A binder for this site on ribosome maturation factor RimP, from Actinomycetes, faces a mixed chemical problem: an exposed strand edge offers backbone hydrogen bonds, while the helix beside it presents both greasy and acidic side chains. Every structure here is computed, and every verdict on binding comes from a prediction rather than a measurement.

Target sequence: MKKESIVAAIEPAINELNLFLEDVVITLAGKHSMLRILIDGETGLSMDQVTEASFKISEIIDQLPEIGQTPFTLEVSTPGAEYPLTLPRHWFKNLNRLVSVTLLNGEKFVSRITSIENDQITFSDAKANITSAKVSDIKSAYVEIEFK

Starting binder, 74 residues: MEREREELEEIIRRLAERMELEDVELTYSEDGEWVELNLKARRKNRDRWPTATIRIRELEGGGYDFTFIETSEL

Predicted complex (target, then binder):
Amino acid sequence: MKKESIVAAIEPAINELNLFLEDVVITLAGKHSMLRILIDGETGLSMDQVTEASFKISEIIDQLPEIGQTPFTLEVSTPGAEYPLTLPRHWFKNLNRLVSVTLLNGEKFVSRITSIENDQITFSDAKANITSAKVSDIKSAYVEIEFK
Amino acid sequence: MEREREELEEIIRRLAERMELEDVELTYSEDGEWVELNLKARRKNRDRWPTATIRIRELEGGGYDFTFIETSEL
């Protein structure tokens, strides 16, 4: 099972739903294979997109000649908190979300995304302190889990 | 959450008809902000018996995050 073949099979259907294929991860754990497919949109997905993507991708994967010889698990999901923010659409989708940021200079902070202008992100913390950083100066960033 | 459950169930019912799924069973649960729907069904043209879980969460700005997991037995 090759990542390139899976991408070629599923990406056109994902794009037809106005979604992006973010990643394909193949994991072999003993006798069990796991296929993770990460998809996303410029904004949150509609219920129709969630359902159509899940079932369409399942159907396509099920028909691949590489599949069906071993047990496997298929996961289709939007990125979670563990997935880094790297592209402008990632930042835009998470507008007003709390994020953990590490800058290339080693500075770290947790703050809320308030605006995005192409390559510059503006943040605000709970004390209304404003911080800005260019995407190119960010080593890593992750959405923080907020509890009710 | 009853609203999200009803919408998801209706969409899944329509897709089940379109995909010719048989013996569809749905189980609903909630976990924090997540709504979870477990689907157990057969595909008409396959001898595999998939079980599937769909978890969704409504985002503050609208729309949903989700995880769909399907496990096949051979």

The starting binder pairs its fourth strand with the target's edge and lays its first helix against the target's helix. Each step makes replacements in the template, the best binder so far, and is compared with it.

Problem: Should we expect Ser72Pro to leave binding intact, or change it?

Solution: Change it, for the better, by prediction. In the binder's tail, serine only grazes target Pro71 and Phe72, whereas proline rests against both. Its rigid, nonpolar ring plausibly suits these ring-shaped neighbours, although the pose also shifts. This becomes the template.

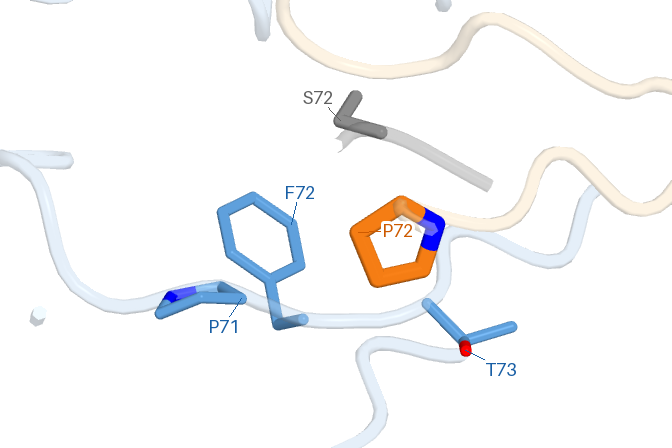
Ser72Pro near target Pro71, Phe72 and Thr73, with the old side chain gray, the new one orange and target residues blue. Throughout, dashed lines are the polar contacts of just the one model drawn; the text counts only contacts that most of the models share.

Problem: Is Trp34Arg + Arg43Gln + Ile69Val an upgrade?

Solution: Yes, a predicted upgrade. Binder position 34 has no lasting contact either way, loop position 43 gives up bonds to target Ser58 and Glu59, and strand position 69 still touches target Glu75. The binder's Pro72 now reaches target Thr73, but the contacts hardly explain the gain. All three replacements enter the template.

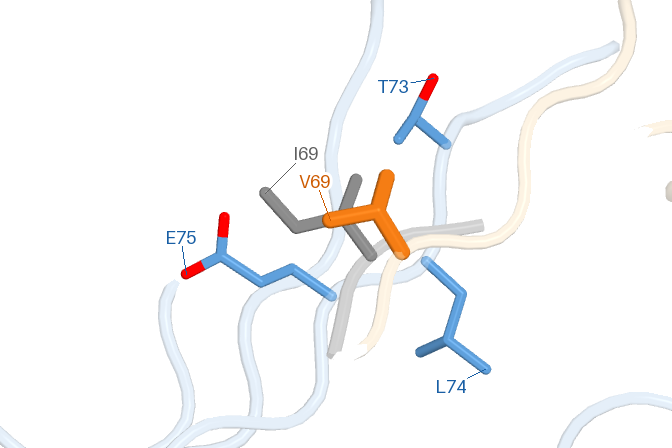
Ile69Val beside target Thr73, Leu74 and Glu75.

Problem: Following Glu10Arg + Leu15Phe + Tyr64Phe, how does the binder compare with the template?

Solution: It is predicted to bind comparably. In the binder's helix, Arg10 leaves target Met47, while the larger Phe15 spreads from target Thr51 to Met47 and Ser54. Phe64 keeps its backbone bond to target Leu45. Gains and losses may cancel, and the template stands.

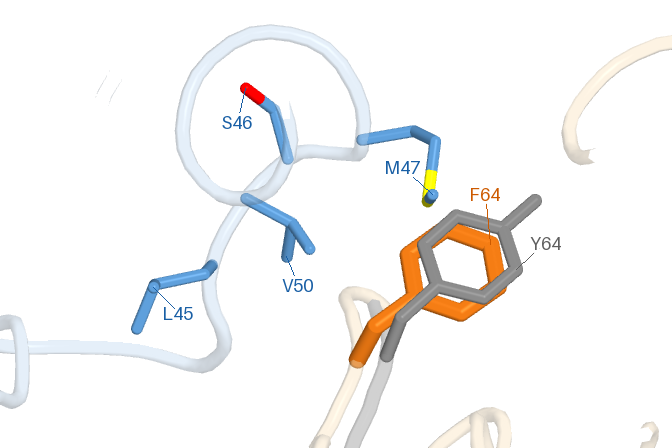
Tyr64Phe beside target Leu45, Ser46, Met47 and Val50.

Problem: How does Phe66Met + Thr67Gly + Phe68Asn alter recognition of the target?

Solution: Predicted recognition worsens sharply, and the binder cannot be placed reliably. In the template's pairing strand, Phe66 nestles among target Ile39, Leu45, Val50 and Val76, Thr67 touches target Glu75 and Ser77, and Phe68 covers target Ser54 and Val76. Removing both rings while adding a flexible glycine probably undermines packing and pairing together. The template stays.

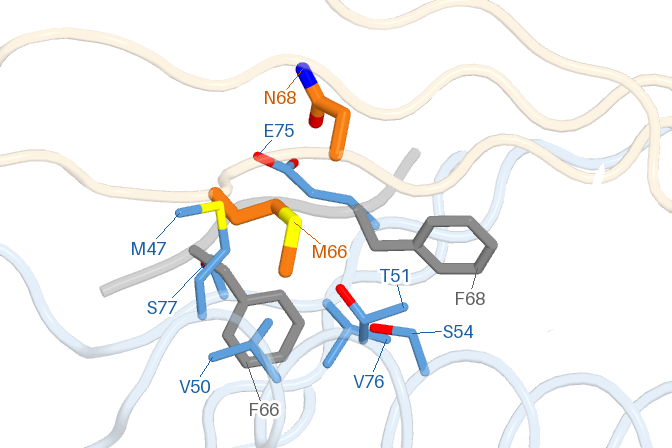
Phe66Met + Phe68Asn with target Met47, Val50, Ser54 and Val76.

Problem: Is Trp49Tyr + Asp65Lys + Pro72Leu likely to change binding?

Solution: Yes, much for the worse in the prediction. The binder's loop residue Trp49 lies against target Ile61, Asp62, Phe72 and Leu74; in the shifted pose, tyrosine sits by target Gln69, Thr70 and Pro71 instead. Binder Leu72 loses proline's contacts, and a new salt bridge from Lys65 to target Glu75 does not rescue the set, which is dropped.

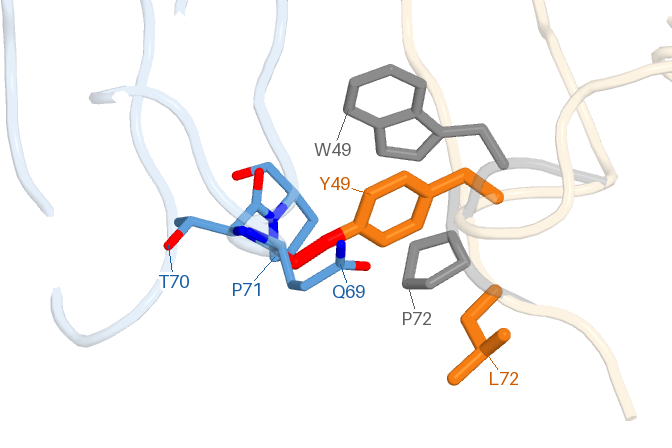
Trp49Tyr + Pro72Leu with target Gln69, Thr70 and Pro71, the old binder overlaid on the new pose.

Problem: Does Met19Phe count as an upgrade?

Solution: No, a predicted downgrade. Both side chains reach from the binder's helix to target Phe55, but with phenylalanine, neighbouring Arg18 loses its salt bridge to target Glu52 and Leu15 leaves target Thr51. The stiff ring may unsettle the helix, so methionine stays.

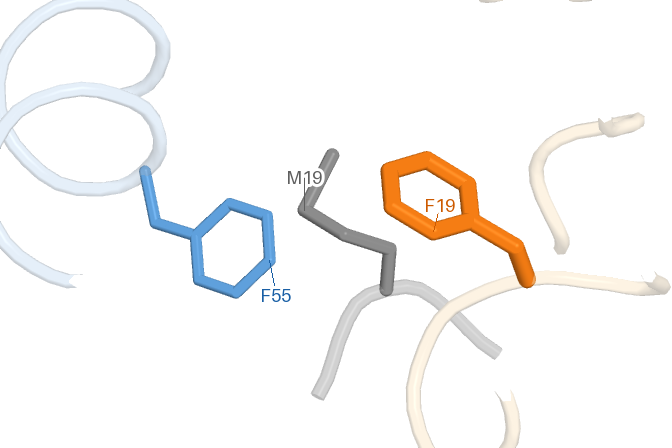
Met19Phe beside target Phe55, the old binder overlaid on the new pose.

Problem: After Arg18Ala, how does binding compare with the template's?

Solution: It is expected to be weaker. Arginine stretches from the binder's helix across target Thr51 and Phe55 and pairs with target Glu52. Alanine merely brushes Phe55, apparently lacking both the reach and the charge. Arginine is kept.

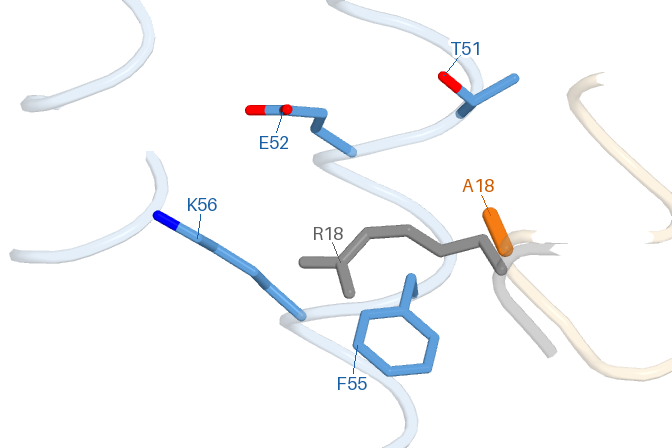
Arg18Ala facing target Thr51, Glu52, Phe55 and Lys56.

Problem: What does Arg18Trp + Arg46Tyr + Glu73Phe do to recognition?

Solution: It worsens greatly in the model, and the pose moves. Binder Trp18 lies on target Ser58 and Glu59, while Tyr46 finds no stable partner, so the salt bridges to target Glu52 and Asp62 both vanish. In the binder's tail, Phe73 newly settles against target Ile61, Phe72 and Leu74, seemingly too little compensation. None is adopted.

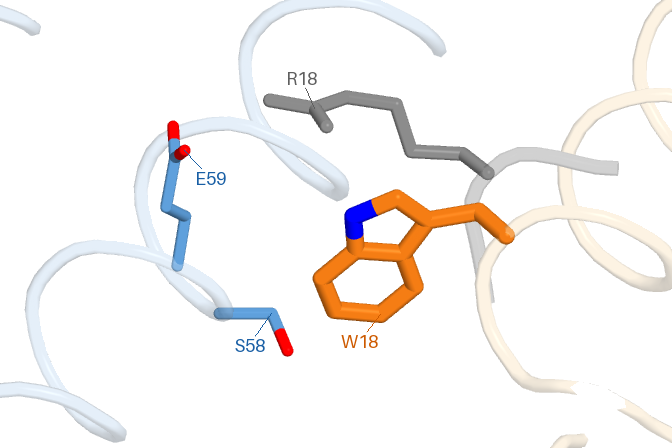
Arg18Trp near target Ser58 and Glu59, the old binder overlaid on the new pose.

Problem: Should we expect Arg46Asp to preserve binding or change it?

Solution: Change it, with a large predicted loss. From a binder loop, arginine hydrogen-bonds to target Ser58 and forms a salt bridge with target Asp62. Aspartate holds neither, and its negative charge is probably repelled by this acidic stretch. The template is retained.

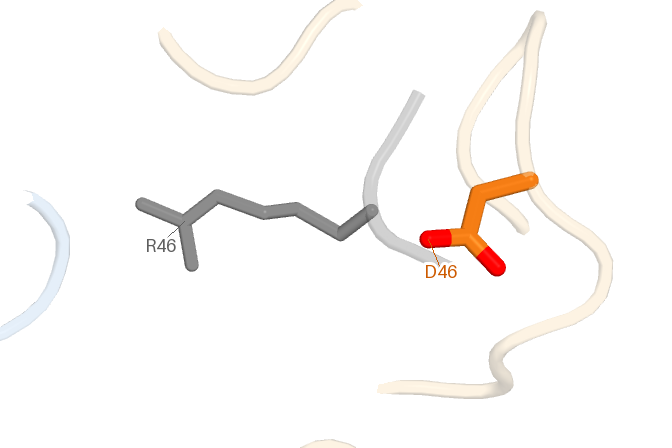
Arg46Asp, the old binder overlaid on the new pose, with no target residue close enough to draw.

Problem: Is Phe68His + Val69Ile + Pro72Thr an upgrade?

Solution: No, a steep predicted downgrade. Binder His68 keeps the strand pairing and hydrogen-bonds to target Ser54, but stops packing against target Val76. Ile69 still touches target Glu75, and Thr72 bonds to the backbone of target Phe72 while leaving Pro71 and Thr73. The new hydrogen bonds may not repay the lost packing. The set is discarded.

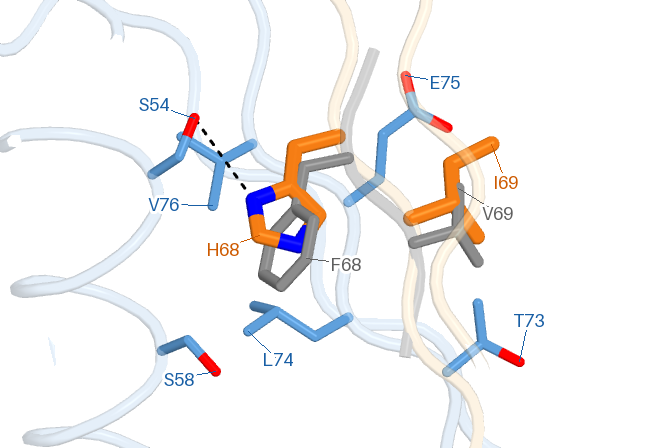
Phe68His + Val69Ile with target Ser54, Ser58, Glu75 and Val76.

Problem: With Arg46Tyr alone, how does the binder compare?

Solution: It is predicted to bind worse. Tyrosine only skims target Phe55, Ser58 and Glu59, making neither of arginine's bonds. The penalty is smaller than with aspartate, which suggests that removing this positive charge hurts and reversing it hurts more. Arginine stays.

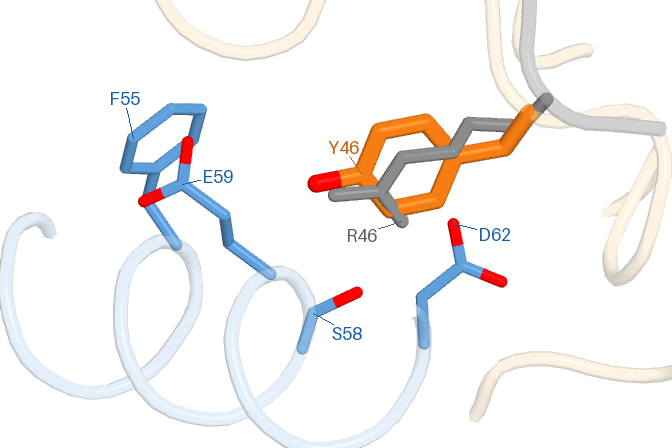
Arg46Tyr near target Phe55, Ser58, Glu59 and Asp62.

Problem: How does Trp49Tyr by itself affect recognition?

Solution: Modelled recognition worsens. Tryptophan covers target Ile61, Phe72 and Leu74 and hydrogen-bonds to the backbone of Phe72. Tyrosine makes only glancing contact, so the broad indole and its NH donor probably fit this patch better. Tryptophan is kept.

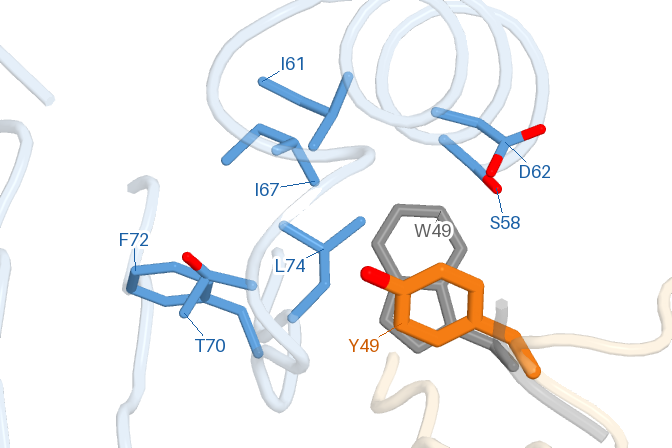
Trp49Tyr among target Ile61, Asp62, Phe72 and Leu74.

Problem: Will Met19Arg leave binding intact, or change it?

Solution: Leave it intact, according to the prediction. Arginine only grazes target Phe55, but the binder's Leu15 moves onto that ring. Position 19 seems to accept a flexible chain more readily than phenylalanine. With no gain, the template stands.

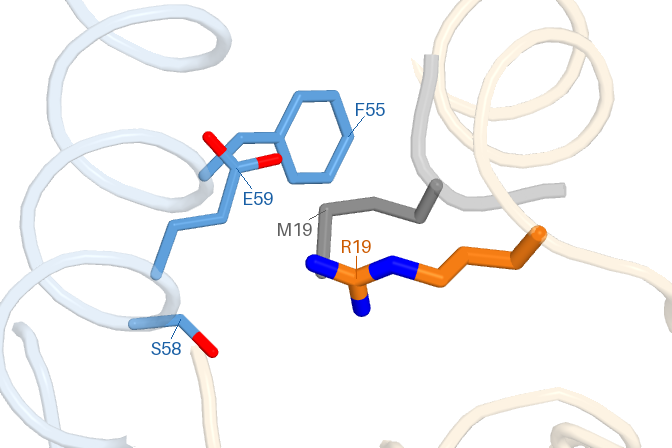
Met19Arg near target Phe55, Ser58 and Glu59.

Problem: Would Arg18Tyr + Arg46Gln + Glu60Ser be an upgrade?

Solution: No, a major computed downgrade. Binder Tyr18 has no lasting contact, Gln46 just brushes target Glu59, and position 60 stays clear of the target throughout. Losing both salt bridges is the likely cause, consistent with the single replacements at 18 and 46. The set is rejected.

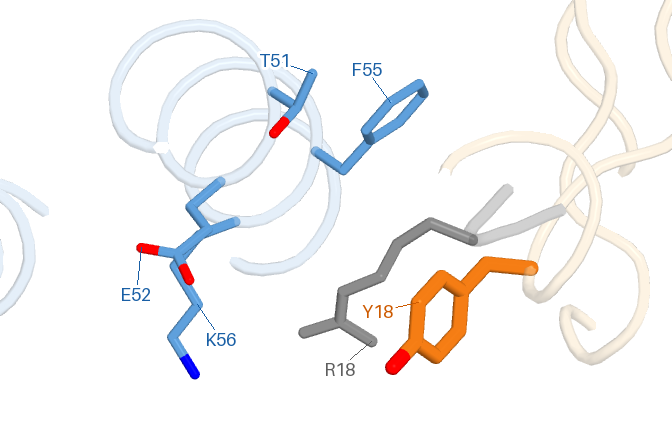
Arg18Tyr facing target Thr51, Glu52, Phe55 and Lys56.

Problem: Following Met19Leu + Trp49Phe + Asp65Leu, how does binding compare?

Solution: It is predicted to be far weaker, with a shifted pose. Binder Leu19 still meets target Phe55, but Phe49 abandons tryptophan's patch for target Pro71, and Leu65 cannot make aspartate's hydrogen bond to target Thr78. The strand also loses its backbone bond to target Leu45. Blame cannot be divided, and the template stays.

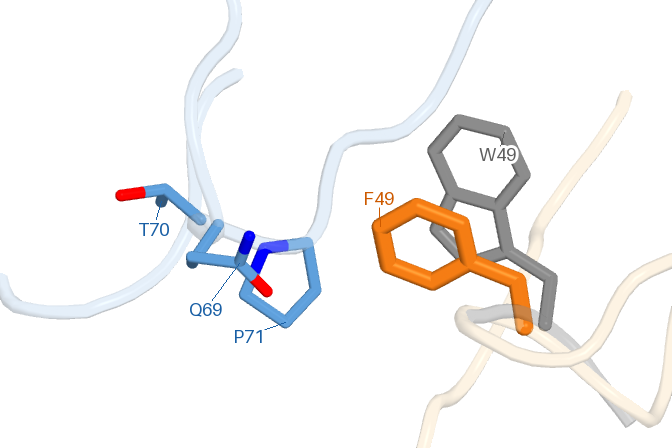
Trp49Phe near target Gln69, Thr70 and Pro71, the old binder overlaid on the new pose.

Problem: How does Gly63Met + Phe66His + Glu73Asn alter recognition?

Solution: Predicted recognition deteriorates badly, and the pose changes. Binder Met63 and Asn73 scarcely meet the target. His66 keeps its backbone bonds to target Thr78 and gains a hydrogen bond to target Thr51, but leaves target Ile39, Leu45 and Val76. A polar ring probably suits that greasy pocket poorly, though it is not tested alone. Nothing carries forward.

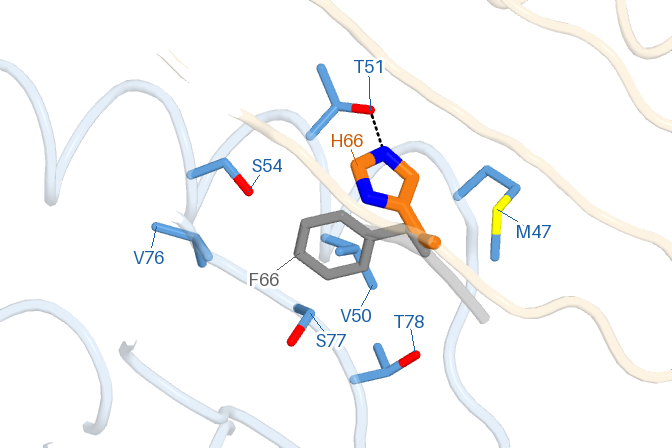
Phe66His with target Met47, Val50, Thr51, Val76 and Thr78.

Problem: Should we expect Phe68Leu to change binding?

Solution: No, predicted binding stays about the same. Leucine keeps the binder's packing against target Ser54 and Val76 and its backbone pairing with Val76, so an aromatic ring appears unnecessary here. The template is unchanged.

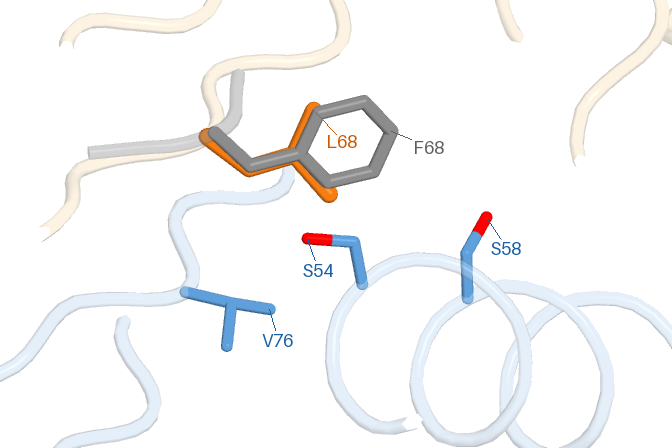
Phe68Leu beside target Ser54, Ser58 and Val76.

Problem: Is Gly63Ser + Asp65Glu + Phe68Met an upgrade?

Solution: No, more of a predicted sidegrade. Binder Ser63 adds a hydrogen bond to the backbone of target Thr43, and Glu65 touches target Thr78 without aspartate's hydrogen bond. Met68 preserves phenylalanine's contacts, again suggesting that nonpolar bulk suffices. The template stands.

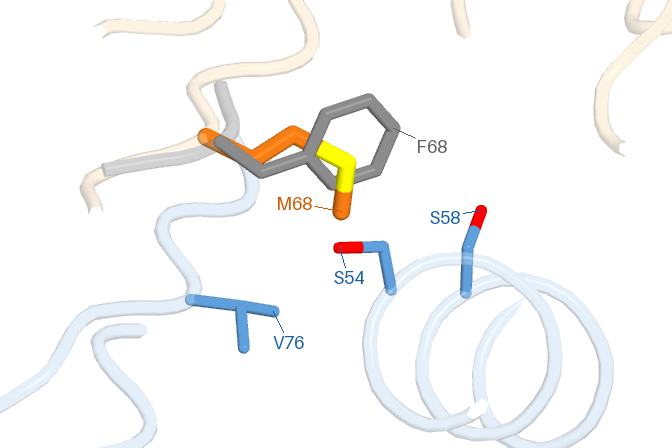
Phe68Met beside target Ser54, Ser58 and Val76.

The best binder overall carries Ser72Pro + Trp34Arg + Arg43Gln + Ile69Val and is predicted to bind far better than the start, through a confidently modelled interface.

Final binder: MEREREELEEIIRRLAERMELEDVELTYSEDGERVELNLKARQKNRDRWPTATIRIRELEGGGYDFTFVETPEL

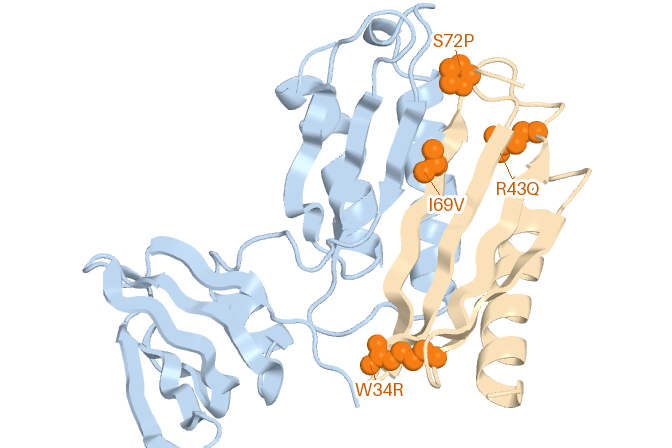
The final complex, with the target pale blue, the binder pale orange and side chains that differ from the start as orange spheres.

For this target, the predictions favor a binder strand paired with the backbone of target Leu45, Leu74, Val76 and Thr78. On that strand they favor Phe66 in the greasy pocket and a sizeable nonpolar residue at 68, whether phenylalanine, leucine or methionine. Polar replacements at either position fare badly, though only ever tested alongside others.

Around the strand, they favor binder Arg18 and Arg46 opposite target Glu52 and Asp62, and binder Trp49 and Pro72 on the patch around target Phe72. They argue against removing either arginine's charge, a smaller ring at 49, phenylalanine at 19 and, most strongly among single replacements, aspartate at 46.